The target is the proto-oncogene tyrosine-protein kinase FES/FPS.

Target sequence: GSSGSSGEVQKPLHEQLWYHGAIPRAEVAELLVHSGDFLVRESQGKQEYVLSVLWDGLPRHFIIQSLDNLYRLEGEGFPSIPLLIDHLLSTQQPLTKKSGVVLHRAVPSGPSSG

Starting antibody Fv, numbered sequentially along each chain: VH: EVQLQQSGAELVRAGSSVKMSCKASGYTFIEFDMNWVKQRPGQGLEWIGYIEPFNGNTKYNEKFKGKTTLTVDKSSSTAYMQLRSLTSEDSAVYFCARLFSEDNDDTNSYWGQGTTLTVSS VL: DISMTQGTSSLSARLGDRVTISCRASQDIDNHLNWYQQKPDGTVSLLIYYSSKLASGVPSRFSGSGSGTDYSLTISTLEQEDIATYFCQQDLSITSTFGGGTKLEIK

Backbone model:
């Protein structure tokens, strides 16, 4: 499991390096390189947060459901999106049974070199 | 703008086959499942199945297995539905639709205008 | 397969009325319930996803509620343009299913 990220998971969503804000869906395909690369963004119209993951050459885009002050995809709800992401990374469980998609590597927002 | 443009009305004899089309534009065709839905006159909506354009994989309502074949042509962004061994029960409007899916962040749905199929005896 | 039952096939209401349309699933669908509107001209659009969330561009007079097997669509103040047939649809399973529809008329 993940032991070194507890401080980072406590940061608000907007401070997470893998949070890309309102970038267009079309830009996501350019950012994700290997299966399991992921980022979180806002959907069109800013109604939902979306977990975007490359899997078998196809970008997949999962709406992060918000209900009763919890965030989830298919299973257990979490009080924050960073906690949900941490859980998926640490357990390596599929995001949904149908998709079989697993998170491997967060893609940081902003420049990777200077 | 997302658009699904379906082929025109069909009048066919019982026992024959028909193939109708659904041309997609305004989005990346391979990223979204294409669903097909049947609606008999004065009746509700009945899900037939979907096809994943990326890989060609299909899933069918059990009632339509053996009746229906779904295919795609990725180069033309067109989905096809073939119905075989037609009977009067197949007379209906058939929609293609990009339905809401939590696996693709489509917070809307997009439906074709429908293709009316009339099967004569 | 998960079957969806809309107990009322037709419903008449007056402009300005509060209207509620019910939908029952044959098993727990964990809020994986969507509502679609079909206008008289045949046009179909999404109204509600995940039981209670408004689709883009849908007026706030529409709302969805429910959990488990029992779900509802509510129109708080019925307007002329709301003449339509309303379908619930589950997407918990890969084999999606629609309810039989509730035709809403204004009288």
């Amino acid at each position: 499991g993940s032991s070194g990220s507890s401080g980072e998971v406590q940061k608000p969503l907007h401070e997470q390096l893998w949070y890309h804000g309102a970038i267009p869906r079309a830009e996501v395909a350019e950012l994700l390189v290997h299966s399991g690369d992921f980022l979180v963004r806002e959907s069109q119209g800013k109604q939902e947060y979306v977990l975007s993951v490359l899997w078998d050459g196809l970008p997949r885009h999962f709406i992060i459901q918000s209900l009763d002050n919890l965030y989830r995809l298919e299973g257990e709800g979490f009080p924050s999106i960073p906690l949900l992401i941490d859980h998926l990374l640490s357990t390596q469980q599929p995001l949904t049974k149908k998709s079989g998609v697993v998170l491997h590597r967060a893609v940081p927002s902003g420049p990777s070199s200077g | 703008e997302v658009q699904l443009q379906q082929s025109g009305a069909e009048l066919v004899r019982a026992g024959s086959s028909v193939k109708m089309s659904c041309k997609a534009s305004g989005y990346t065709f391979i990223e979204f499942d294409m669903n097909w839905v049947k609606q008999r006159p004065g009746q509700g909506l009945e899900w037939i199945g979907y096809i994943e354009p990326f890989n060609g994989n299909t899933k069918y309502n059990e009632k339509f297995k053996g009746k229906t074949t779904l295919t795609v042509d990725k180069s033309s962004s067109t989905a096809y539905m073939q119905l075989r061994s037609l009977t009067s029960e197949d007379s209906a409007v058939y929609f293609c639709a990009r339905l809401f899916s939590e696996d693709n962040d489509d917070t809307n749905s997009y439906w074709g205008q429908g293709t009316t199929l009339t099967v004569s005896s | 397969d998960i079957s969806m039952t809309q107990g009322t096939s037709s419903l008449s209401a007056r402009l300005g009325d509060r209207v509620t349309i019910s939908c029952r699933a044959s098993q727990d669908i964990d809020n994986h319930l969507n509502w679609y509107q079909q206008k008289p001209d045949g046009t179909v659009s999404l109204l509600i996803y995940y039981s209670s969330k408004l689709a883009s561009g849908v007026p706030s007079r529409f709302s969805g509620s429910g959990s488990g097997t029992d779900y509802s669509l509510t129109i708080s103040t019925l307007e002329q343009e709301d003449i339509a047939t309303y379908f619930c649809q589950q997407d918990l399973s890969i084999t999606s299913t629609f309810g039989g529809g509730t035709k809403l008329e204004i009288k």

All structures and binding outcomes here are computed predictions, and none has been measured experimentally.

Is changing heavy-chain Glu31 to Tyr likely to harm binding?

Yes, it is predicted to be harmful. Glu31, in CDR-H1, forms a salt bridge with target Arg25. The uncharged tyrosine gives this up and rests against target Leu58, apparently a poor exchange. The starting design stays.

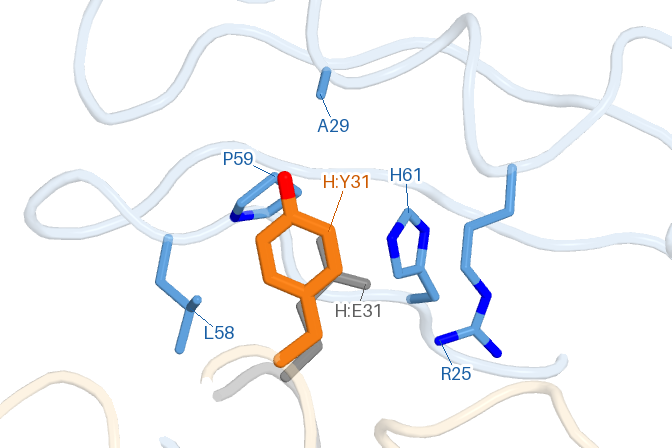
Heavy-chain Glu31 to Tyr, with the old side chain in gray, the new one in orange, and target residues including Arg25 and Leu58 in blue. Throughout, dashed lines are the polar contacts of just the one model drawn; the description keeps to bonds found in a majority of the models.

How would changing heavy-chain Glu102 to Arg affect the interaction with the target?

It is predicted to strengthen it greatly. This CDR-H3 position keeps its backbone hydrogen bond to target Ile63, while arginine adds packing against target Gln65 and a salt bridge with target Glu74. Offering that acid a positive partner probably outweighs the losses elsewhere, which include salt bridges to target Arg25 and Arg60. This becomes the best design so far.

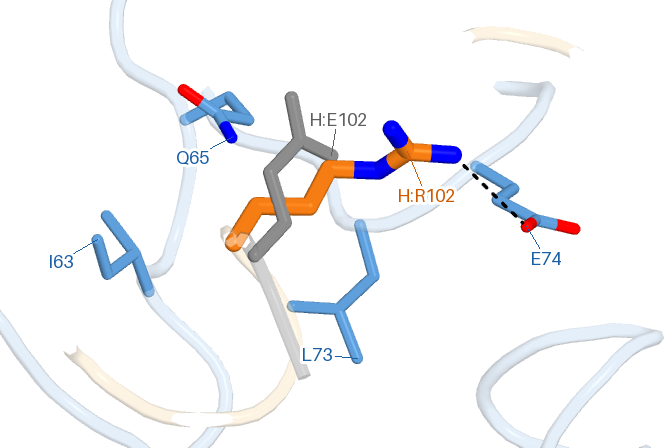
Heavy-chain Glu102 to Arg, with target Ile63, Gln65 and Glu74.

For the variant with heavy-chain Asp105 to Lys and light-chain Asp30 to Glu, which way does binding move, if at all?

Downward: predicted binding deteriorates. Lysine still lies against target Val50 and His61 but loses the aspartate's salt bridge with target Arg41. Light-chain position 30 only grazes the target either way, so the charge reversal is the likelier cause, though it is not tested alone. Neither substitution is kept.

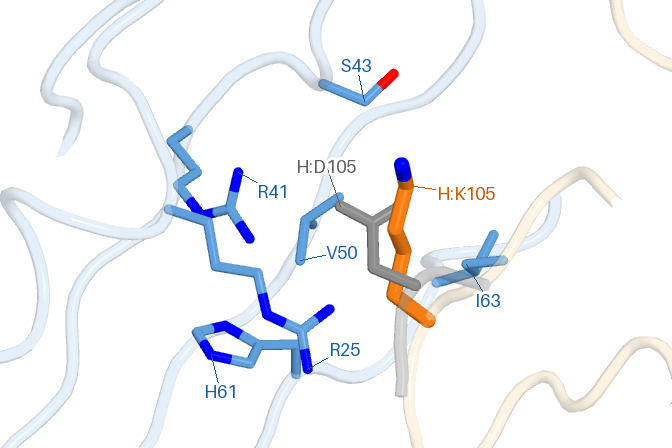
Heavy-chain Asp105 to Lys, with target Arg25, Arg41, Val50 and His61.

Is the binder improved by changing heavy-chain Glu31 to His?

It appears not; predicted binding is about the same, and Glu31 stays. Histidine loses the salt bridge and only brushes target Arg25, Leu58 and Pro59. The bridge therefore seems dispensable here, perhaps because histidine is still polar enough for this spot.

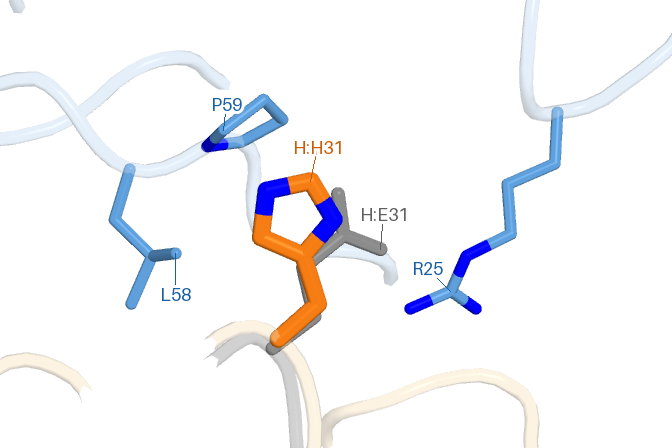
Heavy-chain Glu31 to His, with target Arg25, Leu58 and Pro59.

Is binding worse or better with heavy-chain Glu31 to Ile?

Worse, by prediction, so Glu31 stays again. Isoleucine trades the salt bridge for a faint contact with target Arg25. Since histidine loses that bridge without penalty, the more hydrophobic character of isoleucine and tyrosine may be what fits badly beside the arginine.

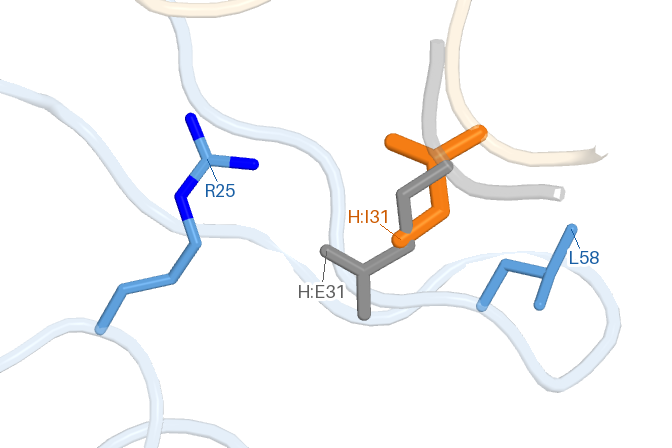
Heavy-chain Glu31 to Ile, with target Arg25 and Leu58.

Is changing heavy-chain Asp105 to Ile likely to harm binding?

Yes, harm is predicted, and the variant is dropped. Isoleucine sits against target Val50, His61 and Ile63, but the salt bridge to target Arg41 and the backbone hydrogen bond to target His61 both disappear. Together with the lysine variant, this suggests that packing cannot replace a negative charge here.

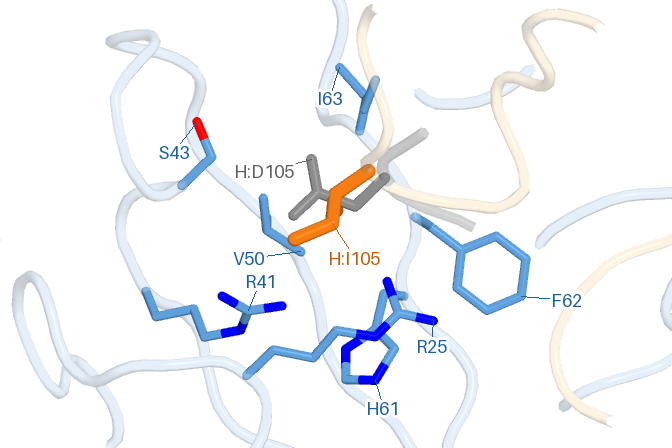
Heavy-chain Asp105 to Ile, with target Arg41, Val50, His61 and Ile63.

How would changing light-chain Ser56 to Gly affect the interaction?

It is expected to make little difference. Neither residue holds a lasting contact with the target from this CDR-L2 position, so removing the side chain apparently costs little. Ser56 is retained.

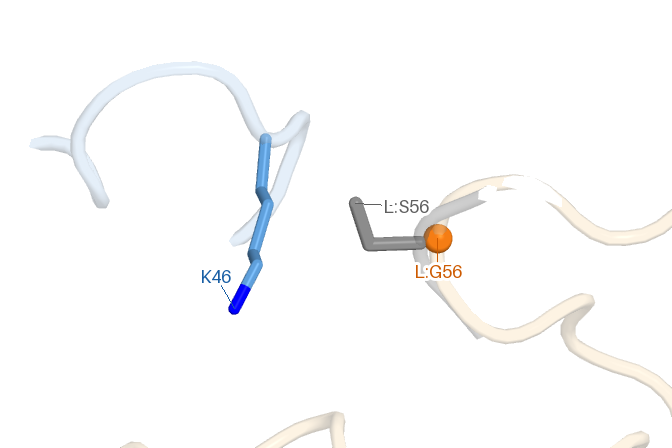
Light-chain Ser56 to Gly, with target Lys46.

For the variant with heavy-chain Ser101 to Met and Thr107 to Asp, which way does binding move, if at all?

Neither way: predicted binding holds about level. Both original residues skim target Ile63. Methionine finds no stable partner, while aspartate lies against target Lys46 without forming a salt bridge. Contacts shift elsewhere too, with no clear net benefit, and neither substitution is kept.

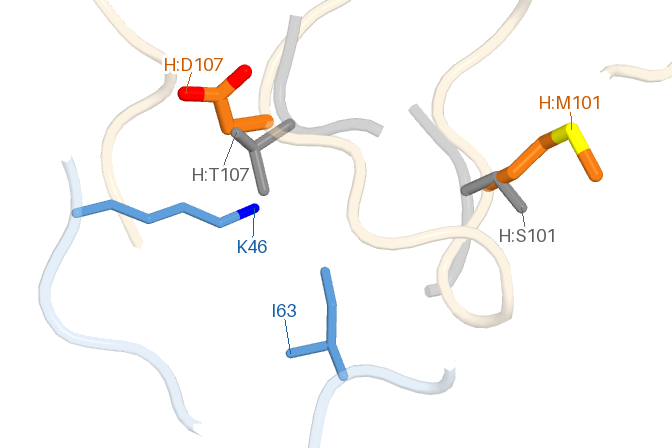
Heavy-chain Ser101 to Met and Thr107 to Asp, with target Lys46 and Ile63.

Is the binder improved by changing heavy-chain Thr107 to Gln?

It appears not; modelled binding hardly changes. Glutamine reaches target Lys46, as aspartate does, and heavy-chain Asp105 gains a hydrogen bond to target Ser43. Touching that lysine seems to offer little with either an acidic or a neutral side chain, and Thr107 stays.

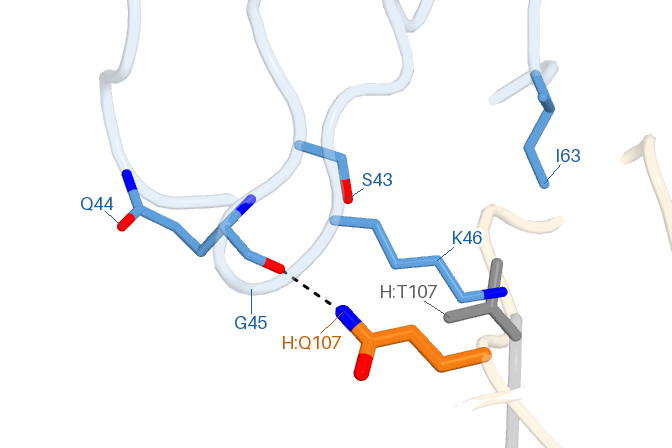
Heavy-chain Thr107 to Gln, with target Ser43, Lys46 and Ile63.

Is binding worse or better with heavy-chain Asp103 to Glu and light-chain Asp30 to Glu?

Better, by prediction, and both join the best design so far. Heavy-chain Asp103 rests against target Phe62. Glutamate, one carbon longer, also reaches target Thr96 and Lys98 and hydrogen bonds to the threonine, although it approaches the like charge of target Glu74. Light-chain position 30 loses its faint contact with target Arg72. The added heavy-chain reach is a plausible explanation, but neither substitution is tested alone.

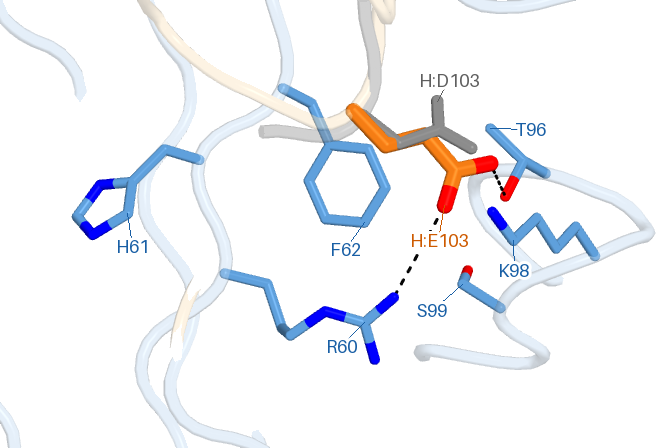
Heavy-chain Asp103 to Glu, with target Phe62, Thr96 and Lys98.

Is changing light-chain Tyr50 to Leu and Leu54 to Met likely to harm binding?

No, the pair is predicted to be neutral, and it is not carried forward. The tyrosine ring lies against target Gln65 and Leu67, whereas the smaller leucine only grazes target Ile63 and Gln65. Methionine adds a faint contact with target Gln47. New hydrogen bonds elsewhere, to the backbone of target His61 and Gly75, may offset the lost packing.

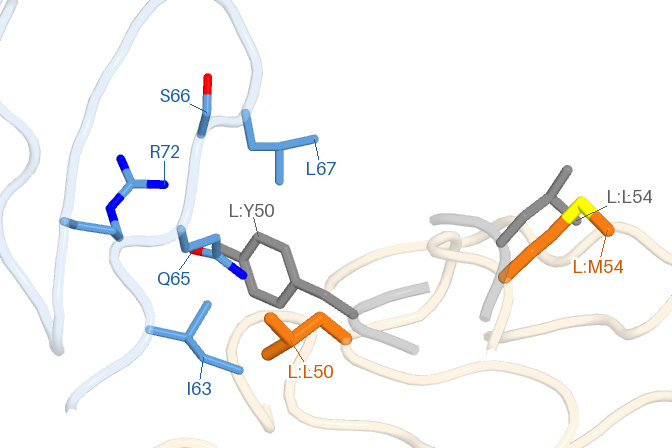
Light-chain Tyr50 to Leu and Leu54 to Met, with target Ile63, Gln65 and Leu67.

How would changing heavy-chain Asn104 to Ser affect the interaction?

It is predicted to strengthen it, making this the best design so far. Asparagine's backbone hydrogen bonds to that of target His61, while serine's pairs with both His61 and Ile63. The smaller side chain may let CDR-H3 settle better along this target strand, although heavy-chain Asp105 loses its own backbone bond there. The backbone of light-chain Leu54 also gains a hydrogen bond to target Gln47.

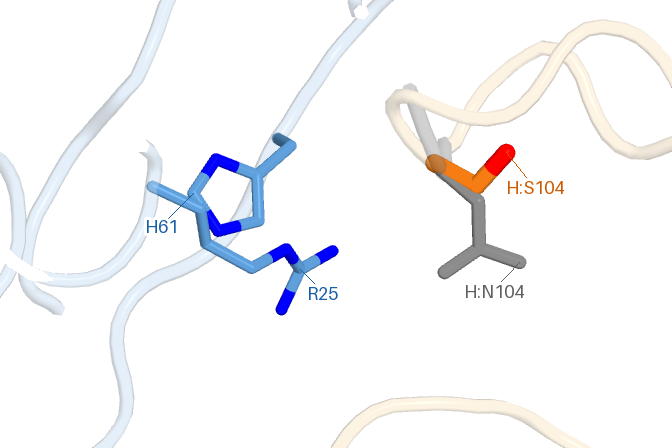
Heavy-chain Asn104 to Ser, with target Arg25 and His61.

For the variant with heavy-chain Phe54 to Ile and light-chain Lys53 to Leu, which way does binding move, if at all?

Downward: computed binding weakens, and both are discarded. Isoleucine preserves the CDR-H2 contact with target Leu58. Leucine, however, cannot reproduce the lysine's salt bridge to target Glu48 or its hydrogen bonds to target Ser66. Those polar losses are the likelier cause, though the two effects cannot be separated.

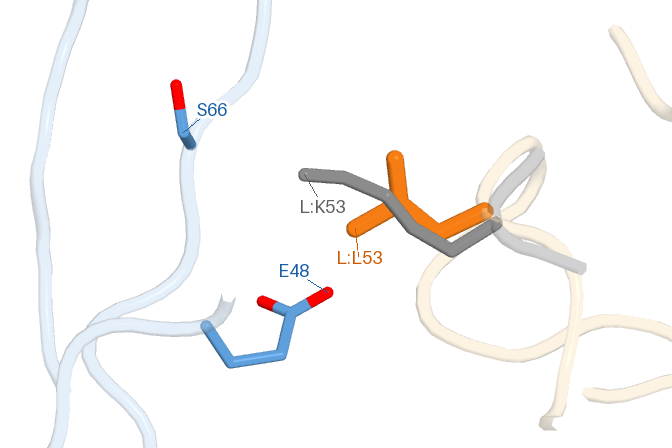
Light-chain Lys53 to Leu, with target Glu48 and Ser66.

Is the binder improved by changing light-chain Tyr49 to Val and Leu54 to Met?

It appears not; predicted binding becomes far worse, and neither is kept. Tyr49, a framework residue, leans on target Glu48 and hydrogen bonds to it, while the short valine makes no lasting contact. Position 54 also loses its backbone bond to target Gln47. Methionine is tolerated in the earlier pairing, which points toward the missing tyrosine, but that comparison predates the Gln47 bond, so both may contribute.

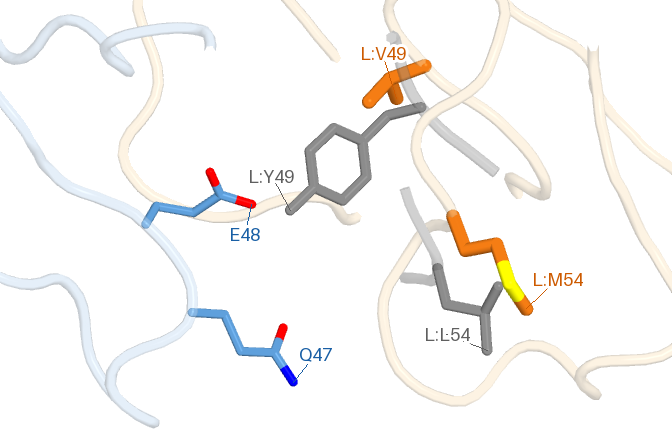
Light-chain Tyr49 to Val and Leu54 to Met, with target Gln47 and Glu48.

Is binding worse or better with heavy-chain Phe32 to Leu?

Neither; it is predicted to stay about the same. The phenylalanine ring rests against target Arg25, and leucine lets that contact go, suggesting that it contributes little. Phe32 remains.

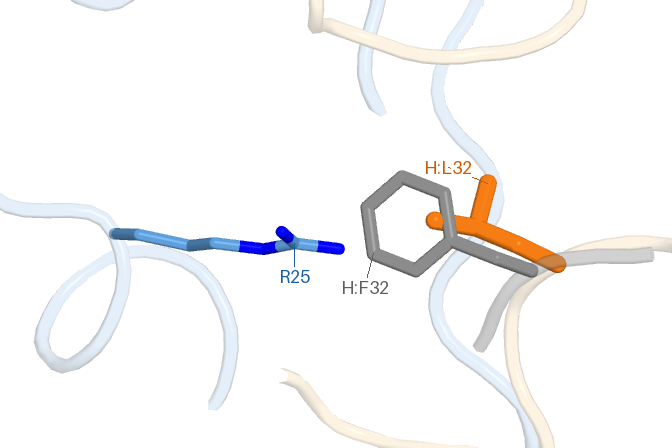
Heavy-chain Phe32 to Leu, with target Arg25.

Is changing light-chain Leu54 to Ser likely to harm binding?

No, it is expected to be neutral. The hydrogen bond to target Gln47 comes from the binder's backbone and survives, which probably explains why so different a side chain is tolerated. Leu54 stays.

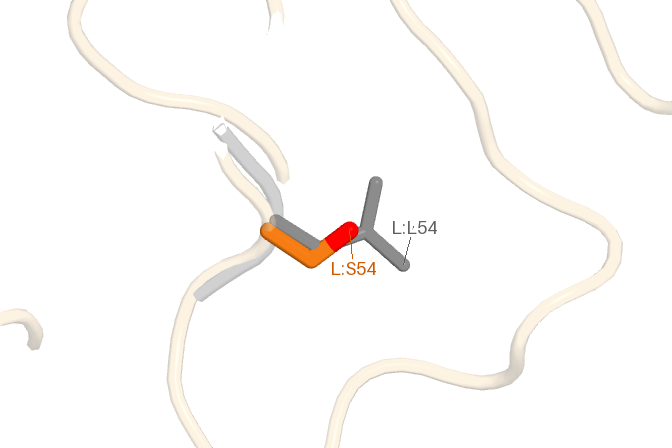
Light-chain Leu54 to Ser, with no target residue near enough to be drawn.

The best design overall carries heavy-chain Glu102 to Arg, Asp103 to Glu and Asn104 to Ser, plus light-chain Asp30 to Glu. It is predicted to bind far better than the starting design, and its interface is modelled with confidence.

Final sequence: VH: EVQLQQSGAELVRAGSSVKMSCKASGYTFIEFDMNWVKQRPGQGLEWIGYIEPFNGNTKYNEKFKGKTTLTVDKSSSTAYMQLRSLTSEDSAVYFCARLFSRESDDTNSYWGQGTTLTVSS VL: DISMTQGTSSLSARLGDRVTISCRASQDIENHLNWYQQKPDGTVSLLIYYSSKLASGVPSRFSGSGSGTDYSLTISTLEQEDIATYFCQQDLSITSTFGGGTKLEIK

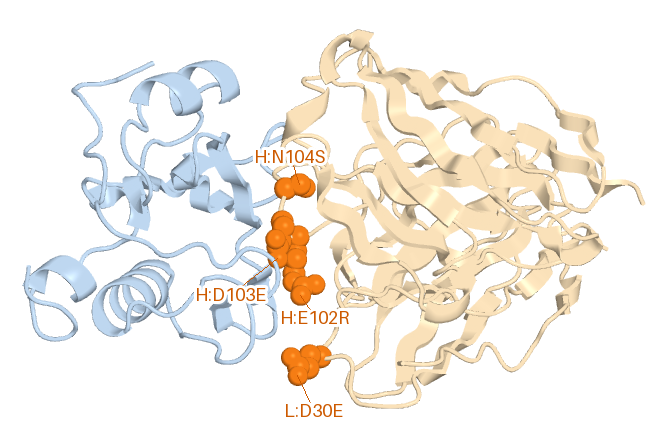
The whole final complex, with the target in pale blue, the binder in pale orange and the side chains that differ from the start as orange spheres.

Against this target, the predictions favor a CDR-H3 that pairs its backbone with the target strand at His61 and Ile63 and complements the surrounding charges. On the heavy chain, that means arginine at 102 for target Glu74, a small serine at 104, and aspartate at 105 for target Arg41 and Arg25. Glutamate at heavy-chain 103 reaches target Arg60, Thr96 and Lys98 in the final design, though its benefit is seen only alongside light-chain Glu30.

Outside that loop, they favor glutamate or histidine at heavy-chain 31, beside target Arg25. Paired substitutions also suggest keeping light-chain Tyr49 and Lys53 as polar partners for target Glu48. Heavy-chain 32, 101 and 107 and light-chain 50 and 56 tolerate the substitutions tried without gain, as light-chain 54 tolerates serine. The changes to avoid are a return to an acid at heavy-chain 102, a positive charge facing target Arg41, and hydrophobic replacements for the polar partners of target Arg25, Arg41 and Glu48.